Our target is a histidine kinase N-terminal domain-containing protein from Carnobacterium, possibly just one domain of it.

Target sequence: MNQKIYDYLKKHDLEFIDYWVNEYYIHSNEHTLRASEKDYLIEYRKECLFLFQASLDTQMKKTNLSDICQGIGEDRAAMSTPFKEVYFNFFEYSKAMLEFLIQHKKEEKIAVSYEELLEYMLLVRKHETENSYAIYSGYMDYTFKAVL

Starting minibinder: MTKEERTELLEALKKEASDEFNKADYLIKRIEKKRRRDGDEEGSEEENKEKAELKKEKEEAQAELQEINALLAQ

This is the structural model for those sequences.
């Protein structure tokens, strides 16, 4: 785990969440489906911030997000969000984080090598694989309960 | 301590209290959403105790935010 990248992301958590929402999420089909719902984007940002902060904490502590992630999957299924939106948003999030860090490296706001960034993103991908599995499991569990 | 240093410290404490408020609020909302989704408005004794603890944490964070904002206004 790279302490310098961890500390940077923790310090700039609101800036990263703004980047994700403004550059990625607002263009997604999920946002289009929910854009007319009162306060949806405000609550979505709060969820993203919570998940980002909790995800960073799992890098320092031996905790996991499986129960929370499963609940998020159940939420999306209950809201009738198409599964492909849940699947692609999760991959797009990882892409957004890498782009954010590359941009900030190029702007000399963080002093790390591209090798360090790659190694950090491999760690992030390991945790995201576990979290996404929990999300997909919750989505499927809810969907099958609704059929049975 | 300079005025700038005092403000930076208070803003950092404000961020921490805001994060604690958001965490507790989000977890309460997850509990309530699941109950509505499952049609089980009573919930378990353990879940109700957890929700009560989260409500206390949320209220404490809100009170701390009010105090910090008052200090920032000085």
């Amino acid at each position: 785990m790279n302490q310098k990248i961890y500390d940077y992301l923790k310090k700039h958590d609101l800036e990263f969440i703004d980047y994700w929402v403004n550059e990625y999420y607002i263009h997604s089909n999920e946002h289009t489906l929910r854009a007319s719902e009162k306060d949806y984007l405000i609550e979505y940002r709060k969820e993203c911030l919570f998940l980002f902060q909790a995800s960073l904490d799992t890098q320092m502590k031996k905790t996991n997000l499986s129960d929370i992630c499963q609940g998020i999957g159940e939420d999306r299924a209950a809201m009738s969000t198409p599964f492909k939106e849940v699947y692609f948003n999760f991959f797009e999030y990882s892409k957004a984080m890498l782009e954010f860090l590359i941009q900030h490296k190029k702007e000399e706001k963080i002093a790390v090598s591209y090798e360090e960034l790659l190694e950090y993103m491999l760690l992030v991908r390991k945790h995201e694989t576990e979290n996404s599995y929990a999300i997909y499991s919750g989505y499927m569990d809810y969907t099958f309960k609704a059929v049975l | 301590m300079t005025k700038e240093e005092r403000t930076e410290l208070l803003e950092a404490l404000k961020k921490e209290a805001s994060d604690e408020f958001n965490k507790a609020d989000y977890l309460i909302k997850r509990i309530e959403k699941k109950r509505r989704r499952d049609g089980d408005e009573e919930g378990s004794e353990e879940e109700n105790k957890e929700k009560a603890e989260l409500k206390k944490e949320k209220e404490e964070a809100q009170a701390e935010l009010q105090e910090i904002n008052a200090l920032l206004a000085q």

The binder lays its first helix across a helical face of the target. At one end, its Lys15 forms a salt bridge with target Asp13, and its Asp19 hydrogen-bonds to target Gln53. In the middle, binder Lys23, Tyr26 and Leu27 gather around target Phe50. Farther along, binder Lys29, Lys33 and Arg37 pair with the target's acidic Glu43, Glu74 and Asp75.

Every structure here is a model, and every verdict on binding is computed from it, not measured. Each round mutates the best design so far, which we call the reference.

## Round 1

When Asn22→Phe/Lys23→Asn/Asp25→Pro is introduced, the predicted complex is far weaker. Asn22 rested against target Lys46 and Lys23 against target Phe50, but the variant has no reliable placement. A mid-helix proline lacks a backbone hydrogen-bond donor and may distort the binding helix.

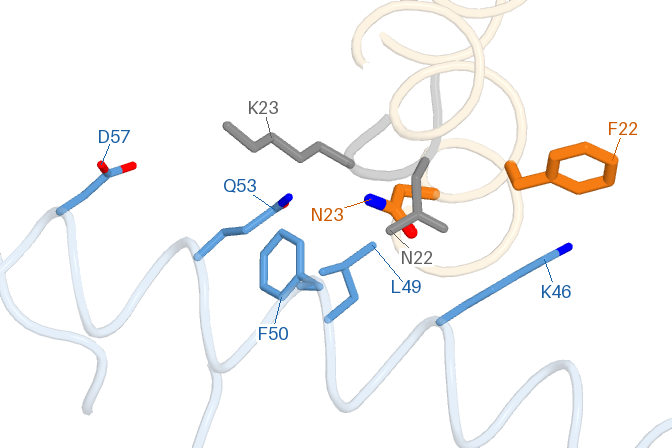
Asn22→Phe/Lys23→Asn overlaid on the reference pose near target Lys46 and Phe50, with old side chains gray, new ones orange and target residues blue. Only one of the repeated predictions is pictured each time, with dashes for its possible hydrogen bonds; the text goes by what most predictions agree on, which may be fewer bonds.

## Round 2

In simulations, the Asp19→Ser/Lys23→Arg/Arg30→Val variant binds far less favorably than the reference. No convincing pose emerges. Short, branched valine may not reach target Gly71 as Arg30 did, and serine may miss target Gln53.

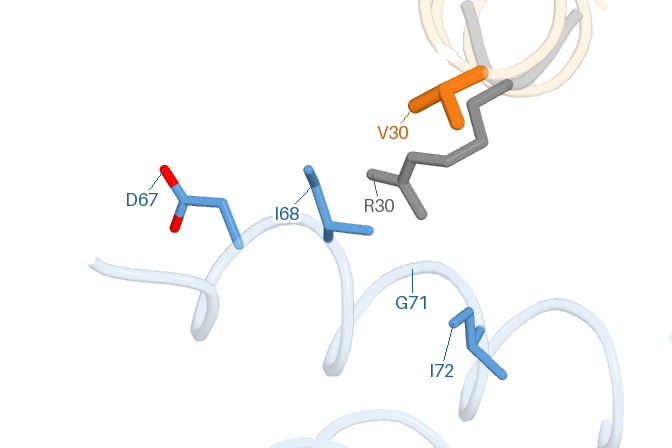
Arg30→Val beside target Asp67, Ile68 and Gly71.

## Round 3

When Asp19→Glu/Tyr26→Val/Arg37→Val is applied, contact with the target should weaken sharply. The docking becomes uncertain. Valine can supply neither Tyr26's hydrogen bond to target Glu47 nor Arg37's salt bridges to target Glu74 and Asp75, so either loss could matter.

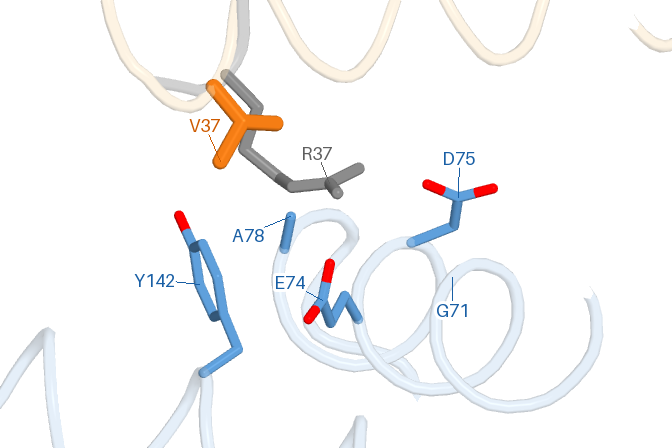
Arg37→Val overlaid on the reference pose near target Glu74, Asp75 and Tyr142.

## Round 4

Asp19→Val/Arg30→Lys/Lys33→Arg may render the binder much less potent, the model predicts. Arg33 keeps the salt bridge to target Asp75, but Val19 only leans on target Gln53, and Lys30 merely grazes target Gly71 and Asp67. Binder Asn22 picks up a hydrogen bond to target Gln53, while Tyr26 loses its bond to target Glu47 and Leu27 leaves target Phe50. Conserving the positive charges appears insufficient to hold the center.

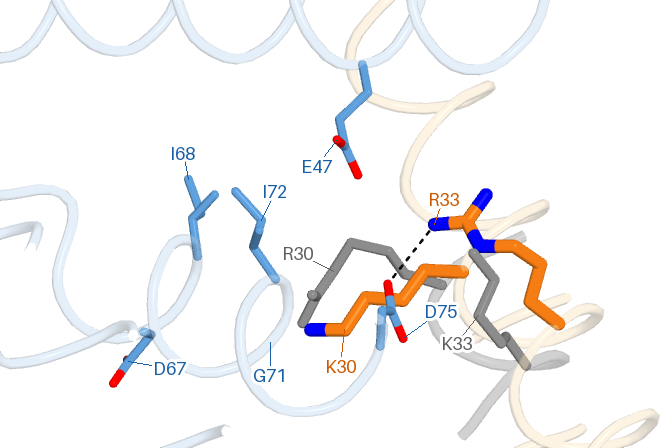
Arg30→Lys/Lys33→Arg near target Asp67, Gly71 and Asp75.

## Round 5

With Lys23→Arg/Asp25→Asn/Leu27→Trp, the modeled complex is much weaker. Both Lys23 and Leu27 lay against target Phe50. Larger side chains might crowd that ring, though without a trustworthy pose we cannot tell.

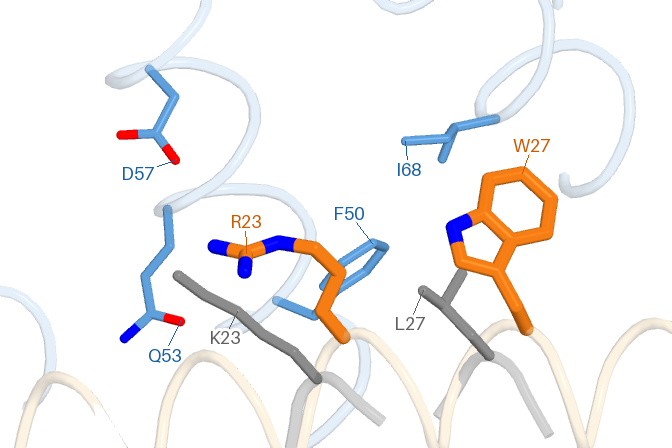
Lys23→Arg/Leu27→Trp around target Phe50.

## Round 6

The Lys15→Trp/Tyr26→Trp/Leu27→Tyr variant binds far less favorably in simulations. The binder shifts position. Trp15 trades the salt bridge with target Asp13 for a hydrogen bond and settles against target Lys10, Gln53 and Asp57. Trp26 touches target Phe50 and Ile68 but lacks the bond to Glu47, and Tyr27 abandons Phe50 to hydrogen-bond with target Asp67. These aromatics find new partners, apparently at the cost of the original fit.

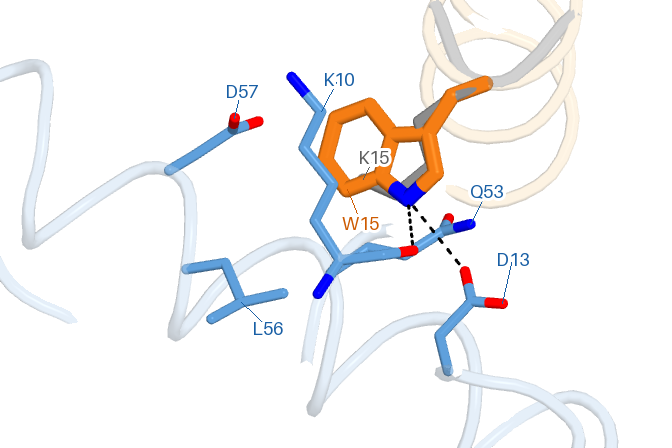
Lys15→Trp near target Lys10, Asp13 and Gln53, with the old binder overlaid on the new pose.

## Round 7

Applying Asn22→Arg/Arg30→Leu/Lys34→Val should greatly weaken the predicted contact. The model finds no dependable arrangement. Arginine at 22 would bring positive charge toward target Lys46, while the other two mutations strip it from beside an acidic patch.

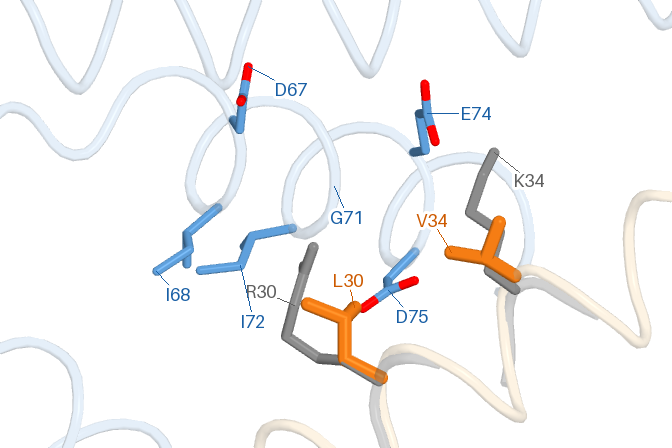
Arg30→Leu/Lys34→Val overlaid on the reference pose near target Asp67 and Gly71.

## Round 8

Tyr26→Arg/Lys33→Arg/Arg37→Val is expected to leave the binder far less potent. Its placement is unresolved. Arg33 could still pair with target Asp75, as in round 4, so suspicion falls more on losing the ring against target Phe50 and the charge at 37.

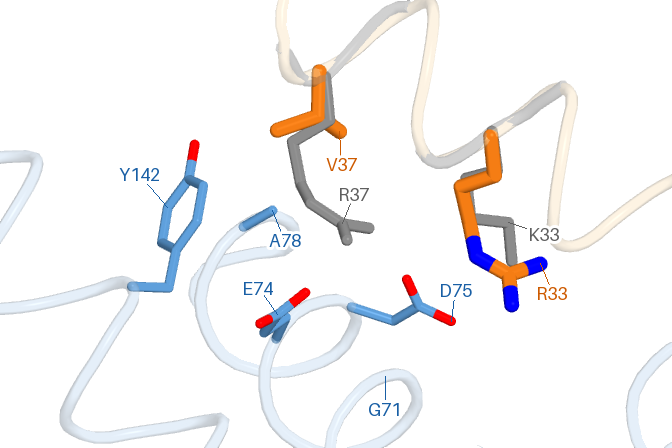
Lys33→Arg/Arg37→Val overlaid on the reference pose near target Glu74 and Asp75.

## Round 9

When Lys23→Tyr/Arg30→Leu/Arg37→Lys goes in, the computed complex is far weaker. No clear pose survives. Lysine keeps Arg37's charge but lacks its broad guanidinium group, which may help span target Glu74 and Asp75. The changes facing target Phe50 and Gly71 could equally be responsible.

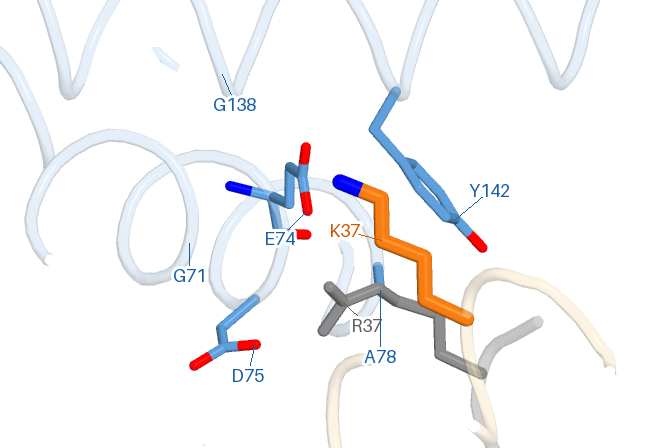
Arg37→Lys overlaid on the reference pose near target Glu74, Asp75 and Ala78.

## Round 10

Simulations have Lys23→Ser/Tyr26→Trp/Arg37→Lys binding much less favorably than the reference. We get no credible docking. Serine lacks the long carbon chain that Lys23 laid on target Phe50, and tryptophan lacks the hydroxyl tyrosine can offer target Glu47.

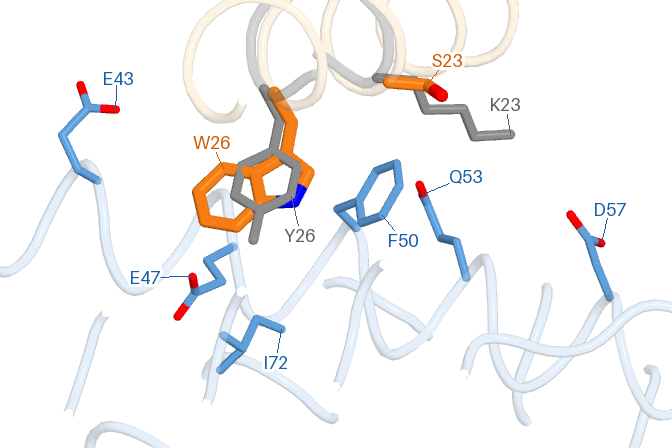
Lys23→Ser/Tyr26→Trp overlaid on the reference pose near target Glu47 and Phe50.

## Round 11

Under Asp19→Phe/Lys23→Glu/Arg37→Gln, contact should weaken substantially. The model cannot place the binder with confidence. Phenylalanine cannot keep the side-chain hydrogen bond to target Gln53, and neutral glutamine cannot form salt bridges with target Glu74 and Asp75.

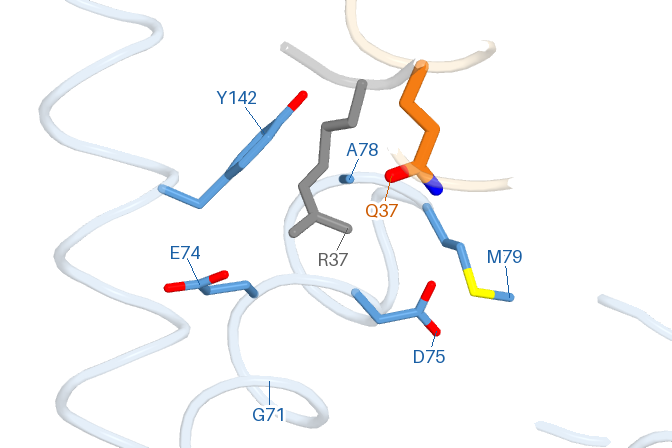
Arg37→Gln beside target Glu74, Asp75 and Tyr142.

## Round 12

Glu8→Lys/Glu11→Lys/Lys33→Val may, by prediction, make the binder far less potent. The pose becomes unreliable. Only Lys33 had a steady target contact, so losing its salt bridge to target Asp75 is the natural suspect, although the two charge reversals could act indirectly.

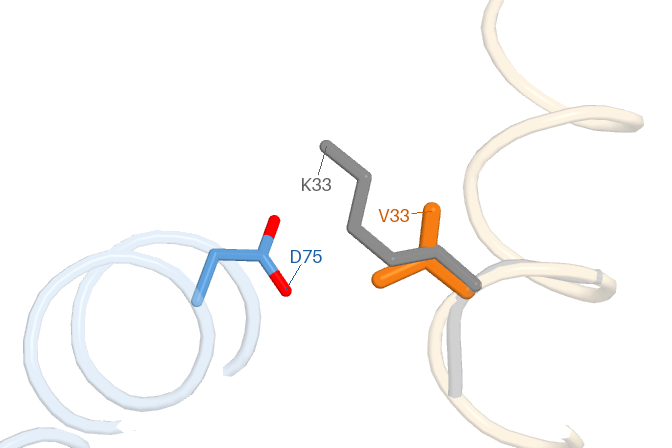
Lys33→Val overlaid on the reference pose beside target Asp75.

## Round 13

When Arg30→His/Asp38→Lys/Glu41→Pro is introduced, the predicted complex is tighter. Where Arg30 rested on target Gly71, His30 hydrogen-bonds to target Asp67 and nestles against it and Ile68. Binder Lys34 gains a salt bridge to the same aspartate, and Asp19 adds packing on target Gln53. Lys38 only brushes target Lys145, and Pro41 sits in a loop without steady target contact.

A compact polar ring seems to suit this mixed acidic and hydrophobic spot, though histidine is never tested alone. All three mutations enter the new reference.

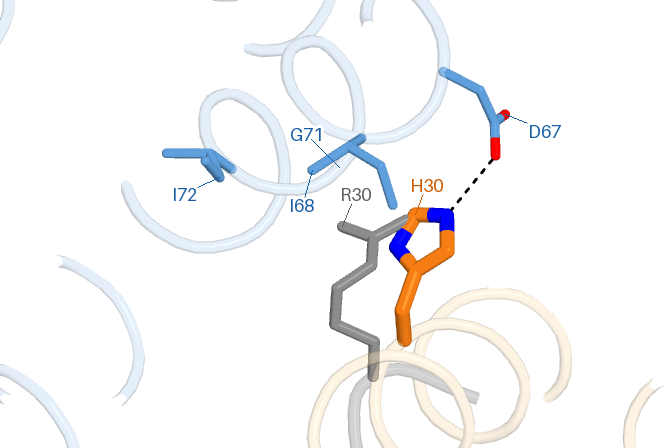
Arg30→His among target Asp67, Ile68 and Gly71.

## Round 14

In simulations, Leu27→Glu/Lys29→Val/Lys34→Phe binds far less favorably than the new reference. No firm pose is found. The mutations put a charge where leucine covered target Phe50 and remove the partners of target Glu43 and Asp67, each a plausible cost.

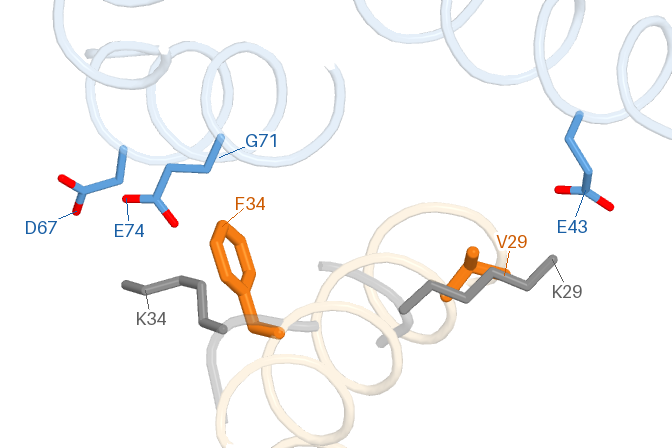
Lys29→Val/Lys34→Phe near target Glu43 and Asp67.

## Round 15

When Asn22→Met/Lys23→Met/His30→Ile is applied, the modeled contact weakens greatly. The binder's position is left in doubt. In the reference, Asn22 hydrogen-bonds to the backbone of target Lys46, and His30 to target Asp67. Hydrophobic replacements probably forfeit both bonds.

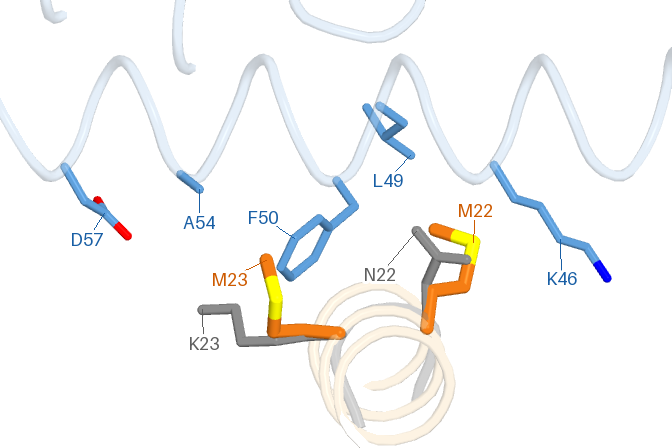
Asn22→Met/Lys23→Met overlaid on the reference pose near target Lys46 and Phe50.

## Round 16

Arg35→Ile/Lys38→Arg/Lys51→Leu is predicted to make the binder more potent. None of the new side chains steadily touches the target: position 38 loses its glancing contact with target Lys145, and 51 lies on the binder's second helix. Binder Asp19 also stops packing on target Gln53. The contacts do not explain the gain, which might arise within the binder's own fold. This variant becomes the reference.

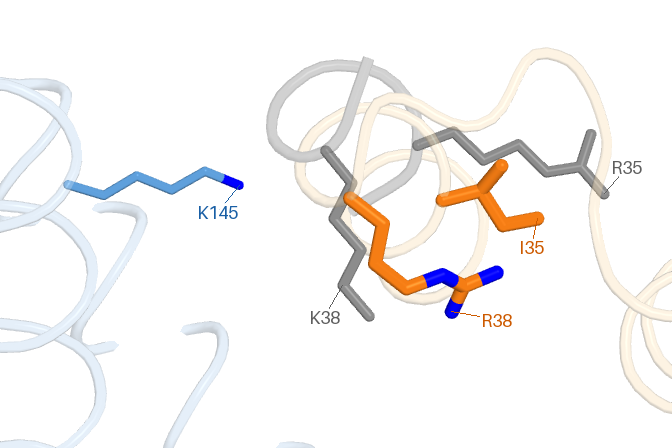
Arg35→Ile/Lys38→Arg with target Lys145.

## Round 17

With Glu20→Ala/Ile35→Met/Arg38→Lys, the predicted complex is about as tight as before. These positions have no steady target contact before or after, which may explain their tolerance. The reference stays.

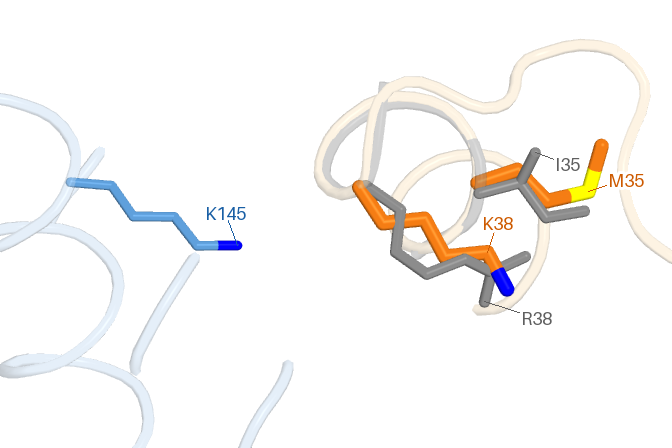
Ile35→Met/Arg38→Lys with target Lys145.

## The resulting design

The best design comes from round 16 and carries Arg30→His/Arg35→Ile/Asp38→Arg/Glu41→Pro/Lys51→Leu. It is predicted to bind better than the start, with a confidently modeled interface.

Final sequence: MTKEERTELLEALKKEASDEFNKADYLIKHIEKKIRRRGDPEGSEEENKELAELKKEKEEAQAELQEINALLAQ

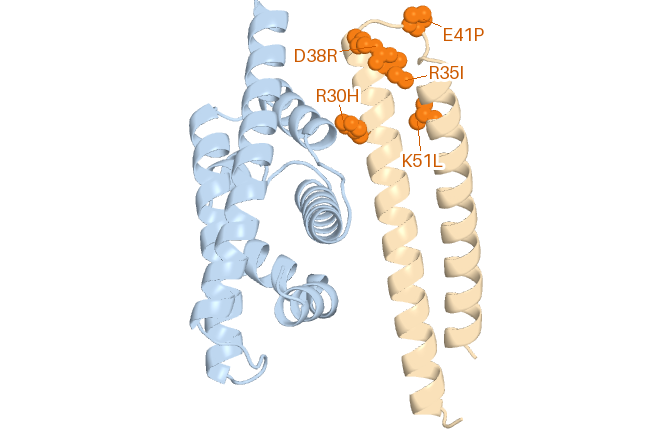
The final complex, with the target pale blue, the binder pale orange and side chains that differ from the start as orange spheres.

## What this target wants

The predictions favor one intact helix with a packed center and charged flanks. At the center, they favor binder Lys23, Tyr26 and Leu27 around target Phe50, with the tyrosine hydrogen-bonded to target Glu47. They favor compact hydrogen-bonding side chains nearby: binder Asp19 for target Gln53, Asn22 for the target Lys46 backbone, and His30 for target Asp67.

On the flanks, they favor positive charge: binder Lys15, Lys29, Lys34 and Lys33 facing target Asp13, Glu43, Asp67 and Asp75 respectively, and Arg37 spanning target Glu74 and Asp75.

They disfavor proline within the binding helix, bulkier residues around target Phe50, and hydrophobic replacements for the polar contacts, while binder positions 20, 35 and 38 look more forgiving. Because mutations always come in threes, these preferences are inferences from combinations, and none is established for a single residue.